The binder covers a surface of β-strands and adjoining loops on a DUF3127 domain-containing protein, where aromatic side chains lie among charged ones. The binder is a nanobody, and residues are numbered sequentially along each chain, not by an antibody scheme.

Target sequence: MNCEAEGKILVALPTTNGQTKTGKDWQKKEFVLETIERFPLRMKFSMISFDGPVEDAPSVDEKVRVRFTVEAREINGKWYNDVRAYQVEKLS

Starting nanobody: EVQLVESGGGLVQPGRSLTLSCAASGFRILLYLMGWYRQAPGKQRELVAAIYLVRTKYADSVKGRFTISRDNAKNSIYLQMNSLRPEDTALYYCAAELLPYPDVYWGQGTQVTVSS

Computed backbone of the complex, before any changes:
């Protein structure tokens, strides 16, 4: 399922780095997008890379179109949504 | 149900080429770190090549000879193996990971044998 949202980057959260059990390095950047409309909505989404930094990460205040997926995961009896971008396009 | 099905292995002479294919079902490969691994007799399983979005990574021993590629429409990855050497002989596995989570899906493997 391919999803799409447009808005302005409200927040850039701290970058996290880690390593998989197979020894590959990854970097995760998270953002909050706020829609440009009368009653704004907010969406937190992630961008992940392996073997290097996240490419094309947006800056705060940039207007973007985010193409993403939502996949739920169960952890210790609770269900969480993983909102993950596979493309972030600058609009301006 | 998640499945990874490798194909294209076989017996070839040194210096020849092979193309391995891995077809995924039960998930879309777009967001997965997809990879080829190999295990020769008496050795540990090692990464050969990995692909995630536009970024690729290769083991030093195969750089310039092997190329990983991805076809999202066919939900498949490929390994083009050129200039094959006897030391490339191994069971080749397809793998899928959804970063940053630790779970790895493995295929059953396809045998590549390089000998005269």
């Amino acid at each position: 399922m391919n999803c799409e949202a447009e808005g302005k980057i409200l927040v850039a959260l701290p970058t996290t780095n880690g390593q998989t059990k197979t020894g590959k390095d990854w970097q995760k950047k998270e953002f909050v997008l706020e829609t440009i409309e009368r009653f704004p909505l907010r969406m937190k989404f992630s961008m992940i890379s392996f073997d290097g930094p996240v490419e094309d990460a947006p800056s705060v205040d940039e207007k973007v179109r985010v193409r993403f997926t939502v996949e739920a995961r169960e952890i210790n009896g609770k269900w969480y949504n993983d909102v993950r971008a596979y493309q972030v396009e600058k609009l301006s | 149900e998640v499945q990874l099905v490798e194909s294209g292995g076989g017996l070839v002479q040194p210096g020849r080429s092979l193309t391995l294919s891995c077809a995924a079902s039960g998930f879309r490969i777009l967001l997965y770190l997809m990879g080829w691994y190999r295990q020769a007799p008496g050795k540990q399983r090692e990464l050969v090549a990995a692909i995630y979005l536009v970024r690729t990574k290769y083991a030093d021993s195969v750089k310039g000879r092997f190329t990983i590629s991805r076809d999202n429409a066919k939900n498949s990855i490929y390994l083009q193996m050129n200039s094959l050497r006897p030391e490339d002989t191994a069971l080749y596995y397809c793998a899928a990971e959804l970063l940053p989570y630790p779970d790895v899906y493995w295929g059953q493997g396809t045998q590549v044998t390089v000998s005269s």

All structures and effects of substitutions here are computed, not measured. Each variant is compared with the parent, the best design so far.

## Variant 1

Q: What happens to affinity when L33K and L98Q enter the binder?

A: Predicted affinity falls, and the parent stays. Leu33 in CDR1 rests against target Lys24 and Phe50, and Leu98 in CDR3 against target Arg84. The variant cannot be placed reliably, but a new lysine beside target Lys24 could be repelled.

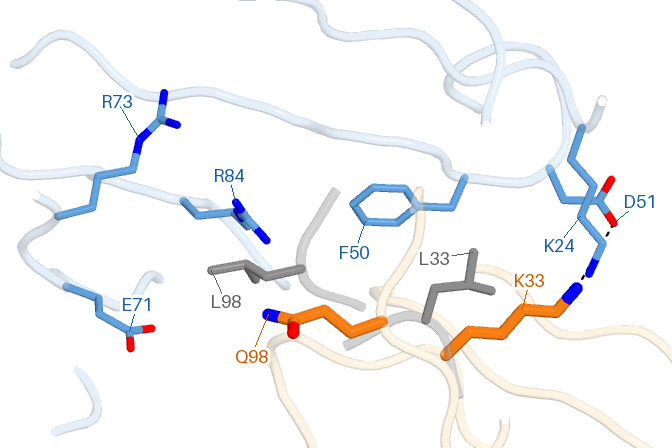
L33K and L98Q, with old side chains gray and new ones orange, near target Lys24, Phe50 and Arg84 in blue. The close-ups each come from a single predicted structure, whose polar contacts are dashed; the text goes by what most predictions agree on, which may be fewer bonds.

## Variant 2

Q: Is K57N with E97N an upgrade or a downgrade?

A: A predicted downgrade, so neither is kept. The parent's Lys57 (CDR2) and Glu97 (CDR3) form salt bridges with target Asp51 and Lys24, respectively. The new binding geometry is uncertain, but neutral asparagines cannot preserve those charge pairs.

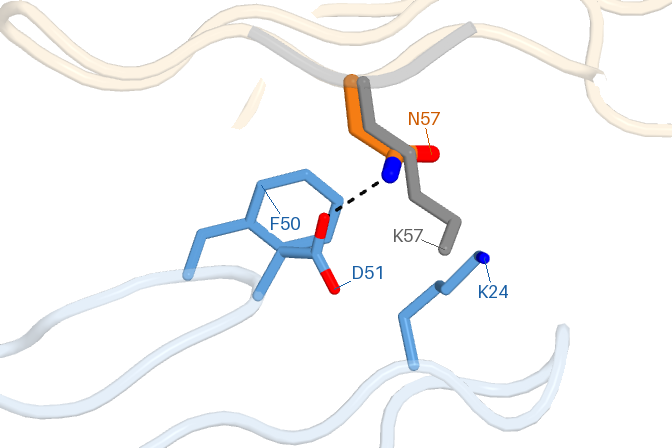
K57N near target Phe50 and Asp51.

## Variant 3

Q: Should L99D with P102G improve, impair or maintain binding?

A: It is expected to impair binding and is dropped. In CDR3, Leu99 lies against target Trp26 and Ile48, and Pro102 against target Lys21. No dependable complex emerges; aspartate may suit the hydrophobic patch poorly, and glycine may loosen the loop.

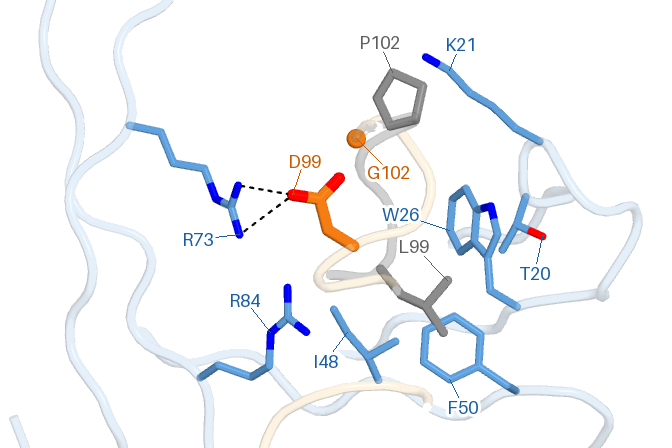
L99D and P102G near target Lys21, Trp26 and Ile48.

## Variant 4

Q: Briefly: R28T plus L99N, and binding?

A: Predicted to impair it, so the parent stands. Arg28 in CDR1 has no lasting target contact, and the variant's placement is unresolved. A second polar replacement for binder Leu99 suggests that losing hydrophobic contact matters, although neither is tested alone.

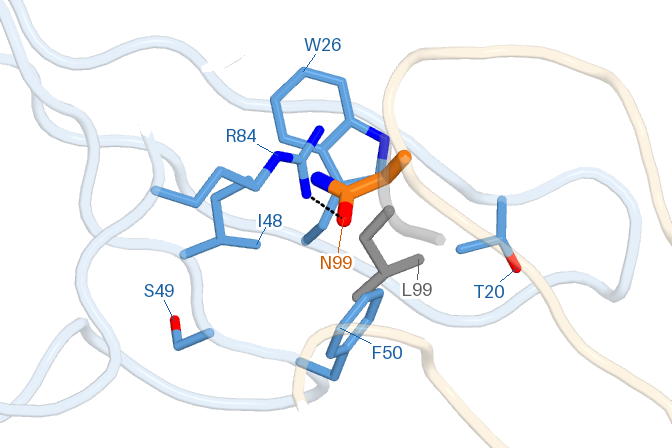
L99N near target Trp26, Ile48 and Arg84.

## Variant 5

Q: What happens to affinity with L31M and R55Q?

A: Predicted affinity rises, and both carry forward. Met31 in CDR1 keeps leucine's contacts with target Thr69, Arg84 and Tyr86. Gln55 in CDR2 still touches target Phe50 and hydrogen-bonds to its backbone, but loses arginine's other contacts, including a salt bridge to target Glu55. These contacts do not explain the gain.

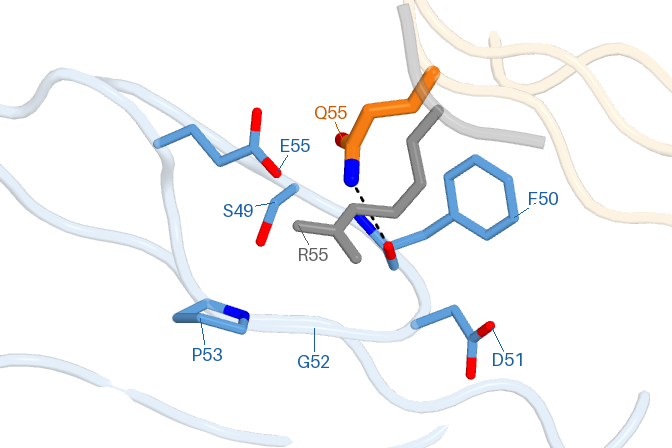
R55Q near target Phe50, Asp51 and Glu55.

## Variant 6

Q: For binding, is L98Y with V104E an upgrade or a downgrade?

A: A predicted upgrade, and the new parent. In CDR3, Tyr98 trades leucine's packing against target Arg73 and Arg84 for packing and a hydrogen bond with target Asp82. Binder Glu104 reaches target Lys21, where valine makes no steady contact. Either the hydroxyl or the added negative charge may help, despite some hydrogen bonds lost elsewhere.

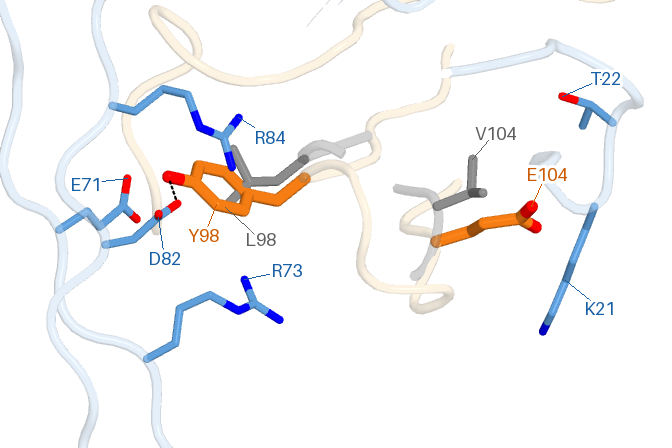
L98Y and V104E near target Lys21, Asp82 and Arg84.

## Variant 7

Q: Would Q55L with E97T improve, impair or maintain binding?

A: It is predicted to impair binding, and the parent remains. Binder Leu55 loses glutamine's hydrogen bonds to target Ser49 and the backbone of Phe50 and Asp51, a plausible cost. Binder Glu97 only grazes target Thr20 in this parent, and threonine loses even that.

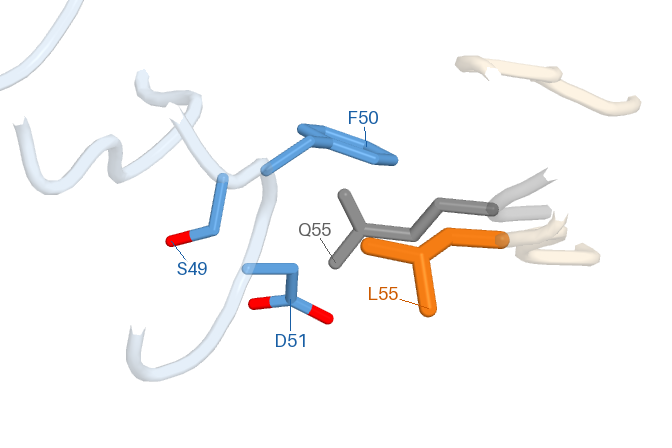
Q55L near target Ser49, Phe50 and Asp51.

## Variant 8

Q: In short: Y32W plus D103E, and binding?

A: Essentially no predicted effect, so neither is adopted. Either aromatic ring at binder position 32 merely brushes target Glu71. In CDR3, the longer Glu103 forms a salt bridge with target Arg73, which aspartate scarcely reaches, without evident benefit.

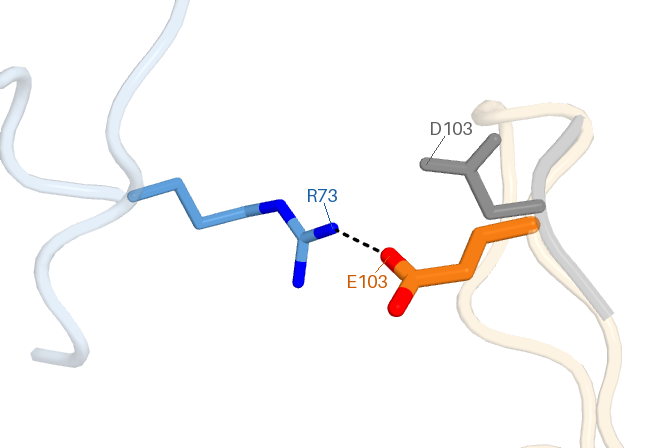
D103E beside target Arg73.

## Variant 9

Q: How does affinity respond to I51R and Y98W?

A: Predicted affinity falls, and both are discarded. Binder Trp98 keeps the hydrogen bond to target Asp82 and adds packing against target Glu71 and Arg73, while binder position 51 only skims target Phe50 either way. The contacts leave the decline unexplained; arginine might disturb the base of CDR2.

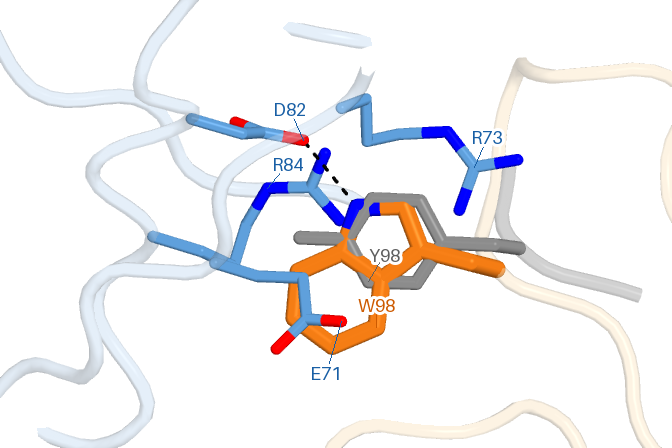
Y98W near target Glu71, Arg73 and Asp82.

## Variant 10

Q: Is E97D with P100G an upgrade or a downgrade?

A: A predicted downgrade, leaving the parent in place. In CDR3, Asp97 sits more closely against target Thr20, but Gly100 gives up most of proline's packing with target Trp26 and Ile48. Binder Gln55 also loses hydrogen bonds. Less hydrophobic cover and a floppier loop may be responsible.

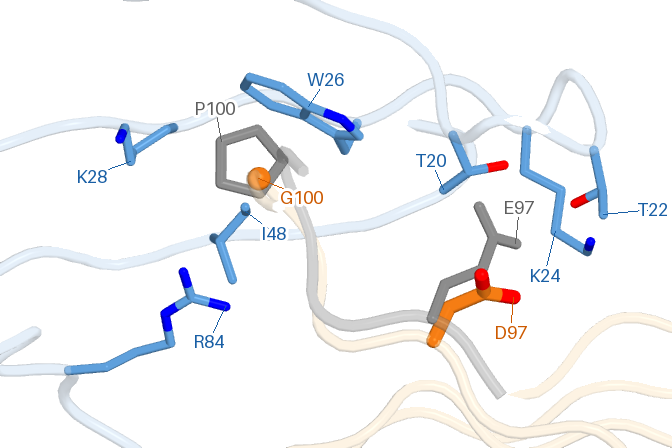
P100G and E97D near target Thr20, Trp26 and Ile48.

## Variant 11

Q: Should T56I with D103E improve, impair or maintain binding?

A: It is predicted to improve binding and becomes the parent. Ile56 in CDR2, like threonine, hardly meets target Phe50, and binder Glu103 this time has no steady partner. Elsewhere, binder Met31 shifts from target Tyr86 toward Glu71 and Asp82, and binder Tyr98 gains target Arg84. The substituted residues' own contacts offer no explanation, so the effect may be indirect.

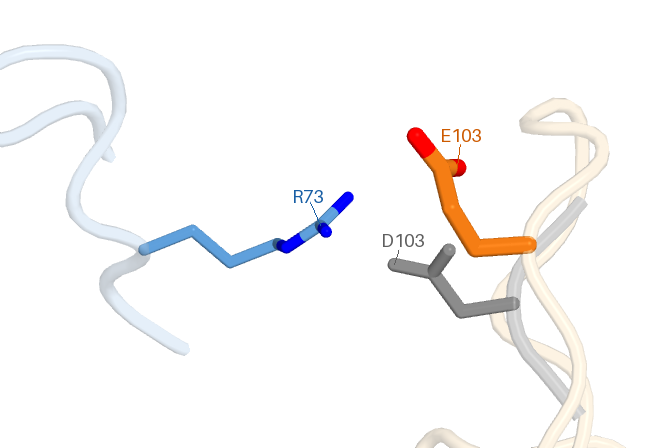
D103E with target Arg73.

## Variant 12

Q: Briefly: L33F plus I56N, and binding?

A: Predicted to impair it greatly, so the parent stays. Binder Phe33 meets target Lys24 and Phe50 just as leucine does, while binder Asn56 loses a faint contact with that Phe50. Framework Tyr37 also parts from target Thr22. The larger ring may displace its neighbours, though the loss of isoleucine could matter too.

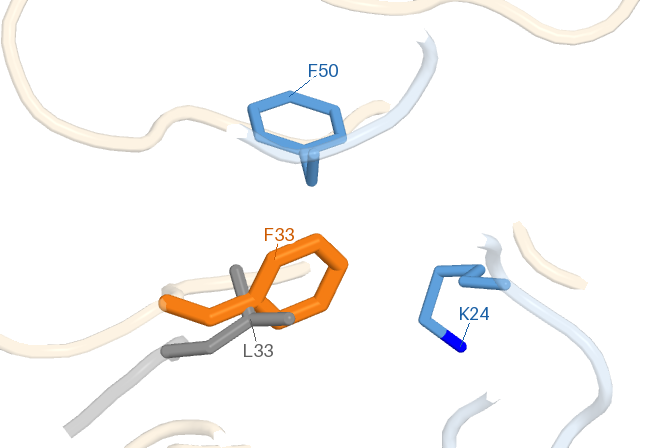
L33F near target Lys24 and Phe50.

## Variant 13

Q: What happens to affinity when A50T and I51V enter CDR2?

A: Predicted affinity falls sharply, and neither is kept. Binder Ala50 sits directly against target Phe50, whereas binder Ile51 is peripheral. The variant has no trustworthy placement, but branched threonine may not fit where alanine's methyl does.

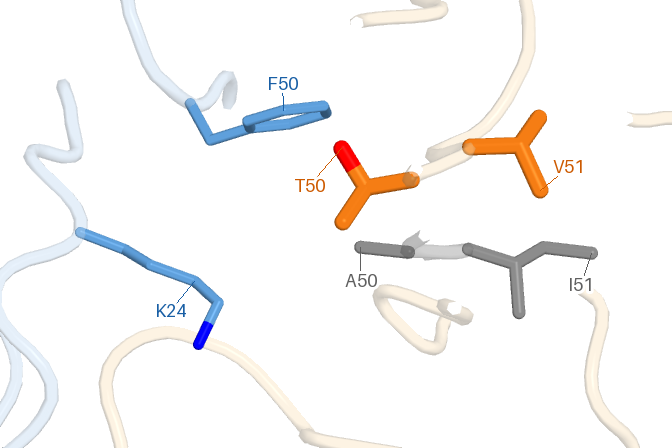
A50T and I51V near target Lys24 and Phe50.

## Variant 14

Q: Is A50V with L99W an upgrade or a downgrade?

A: A large predicted downgrade, also set aside. Binder Ala50 and Leu99 both touch target Phe50, and the leucine also covers target Trp26 and Ile48. The new arrangement is unresolved. Both substitutions add hydrophobic bulk, so crowding at either site is plausible.

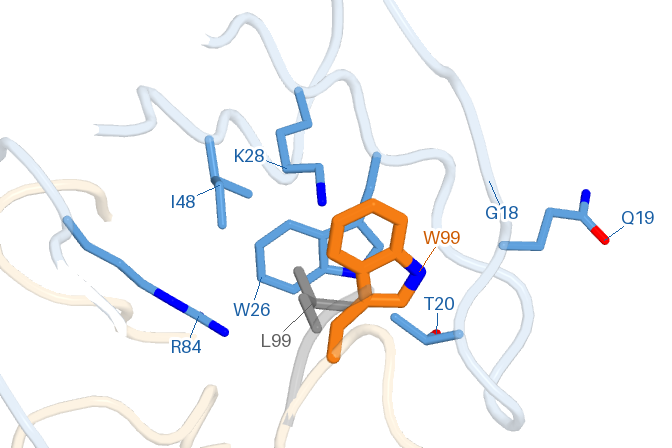
L99W near target Trp26, Ile48 and Arg84.

## Variant 15

Q: Would P100L with P102D improve, impair or maintain binding?

A: It is expected to improve binding, and both carry forward. In CDR3, Leu100 extends proline's contact with target Trp26 to target Lys28 and Ile48. Binder Asp102 replaces a proline that no longer has a steady partner and forms a salt bridge with target Lys21. Broader packing and charge pairing could each contribute.

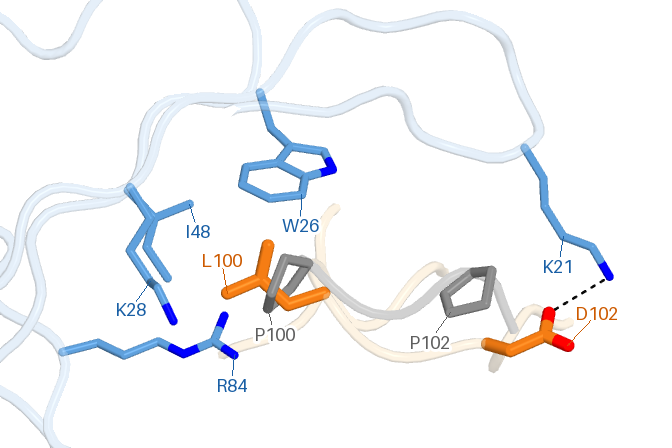
P100L and P102D near target Lys21, Trp26, Lys28 and Ile48.

## Variant 16

Q: In short: L30G plus L100P, and binding?

A: Little predicted change, so the parent is retained. Gly30 in CDR1 loses only glancing contacts with target Met1 and Thr69. The restored binder Pro100 keeps target Trp26 but releases Lys28 and Ile48. This hints that Asp102 matters more to the preceding gain, unless L30G masks a loss.

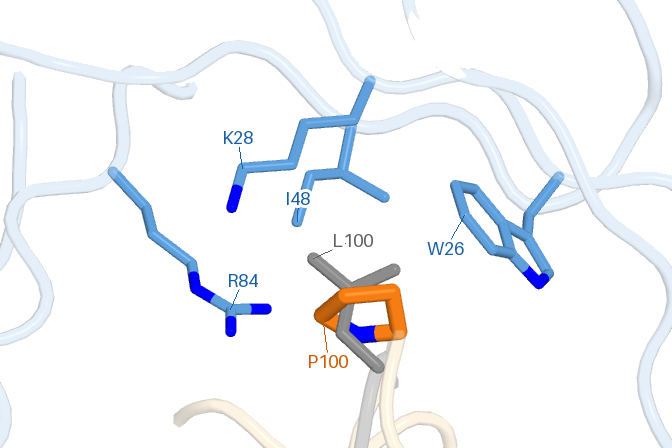
L100P near target Trp26, Lys28 and Ile48.

## The resulting design

Variant 15 is the best overall, carrying L31M, R55Q, T56I, L98Y, P100L, P102D, D103E and V104E. Its predicted binding is far better than the starting nanobody's, with moderate confidence in the modelled interface.

Final sequence: EVQLVESGGGLVQPGRSLTLSCAASGFRILMYLMGWYRQAPGKQRELVAAIYLVQIKYADSVKGRFTISRDNAKNSIYLQMNSLRPEDTALYYCAAEYLLYDEEYWGQGTQVTVSS

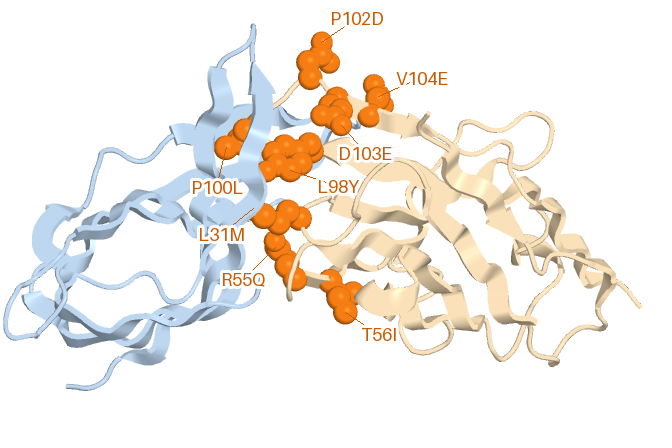
The final complex, with the target pale blue, the binder pale orange and substituted side chains as orange spheres.

## What this target wants

The predictions favor closely fitted hydrophobic side chains around target Phe50, Ile48 and Trp26: binder Leu33, a small Ala50, Leu99, and leucine or proline at 100. Beside these, they favor hydrogen bonding from binder Gln55 to target Ser49 and the Phe50 backbone, and from binder Tyr98 to target Asp82.

They also favor an acidic CDR3, whose Glu97, Asp102 and Glu103 pair with target Lys24, Lys21 and Arg73, respectively, while binder Lys57 pairs with target Asp51.

Because substitutions come in pairs, individual blame is tentative. Still, the predictions argue against giving the binder extra bulk at 33, 50 or 99, lysine at 33, polar residues at 99, leucine at 55 or glycine at 100, and against removing its charges at 57 and 97.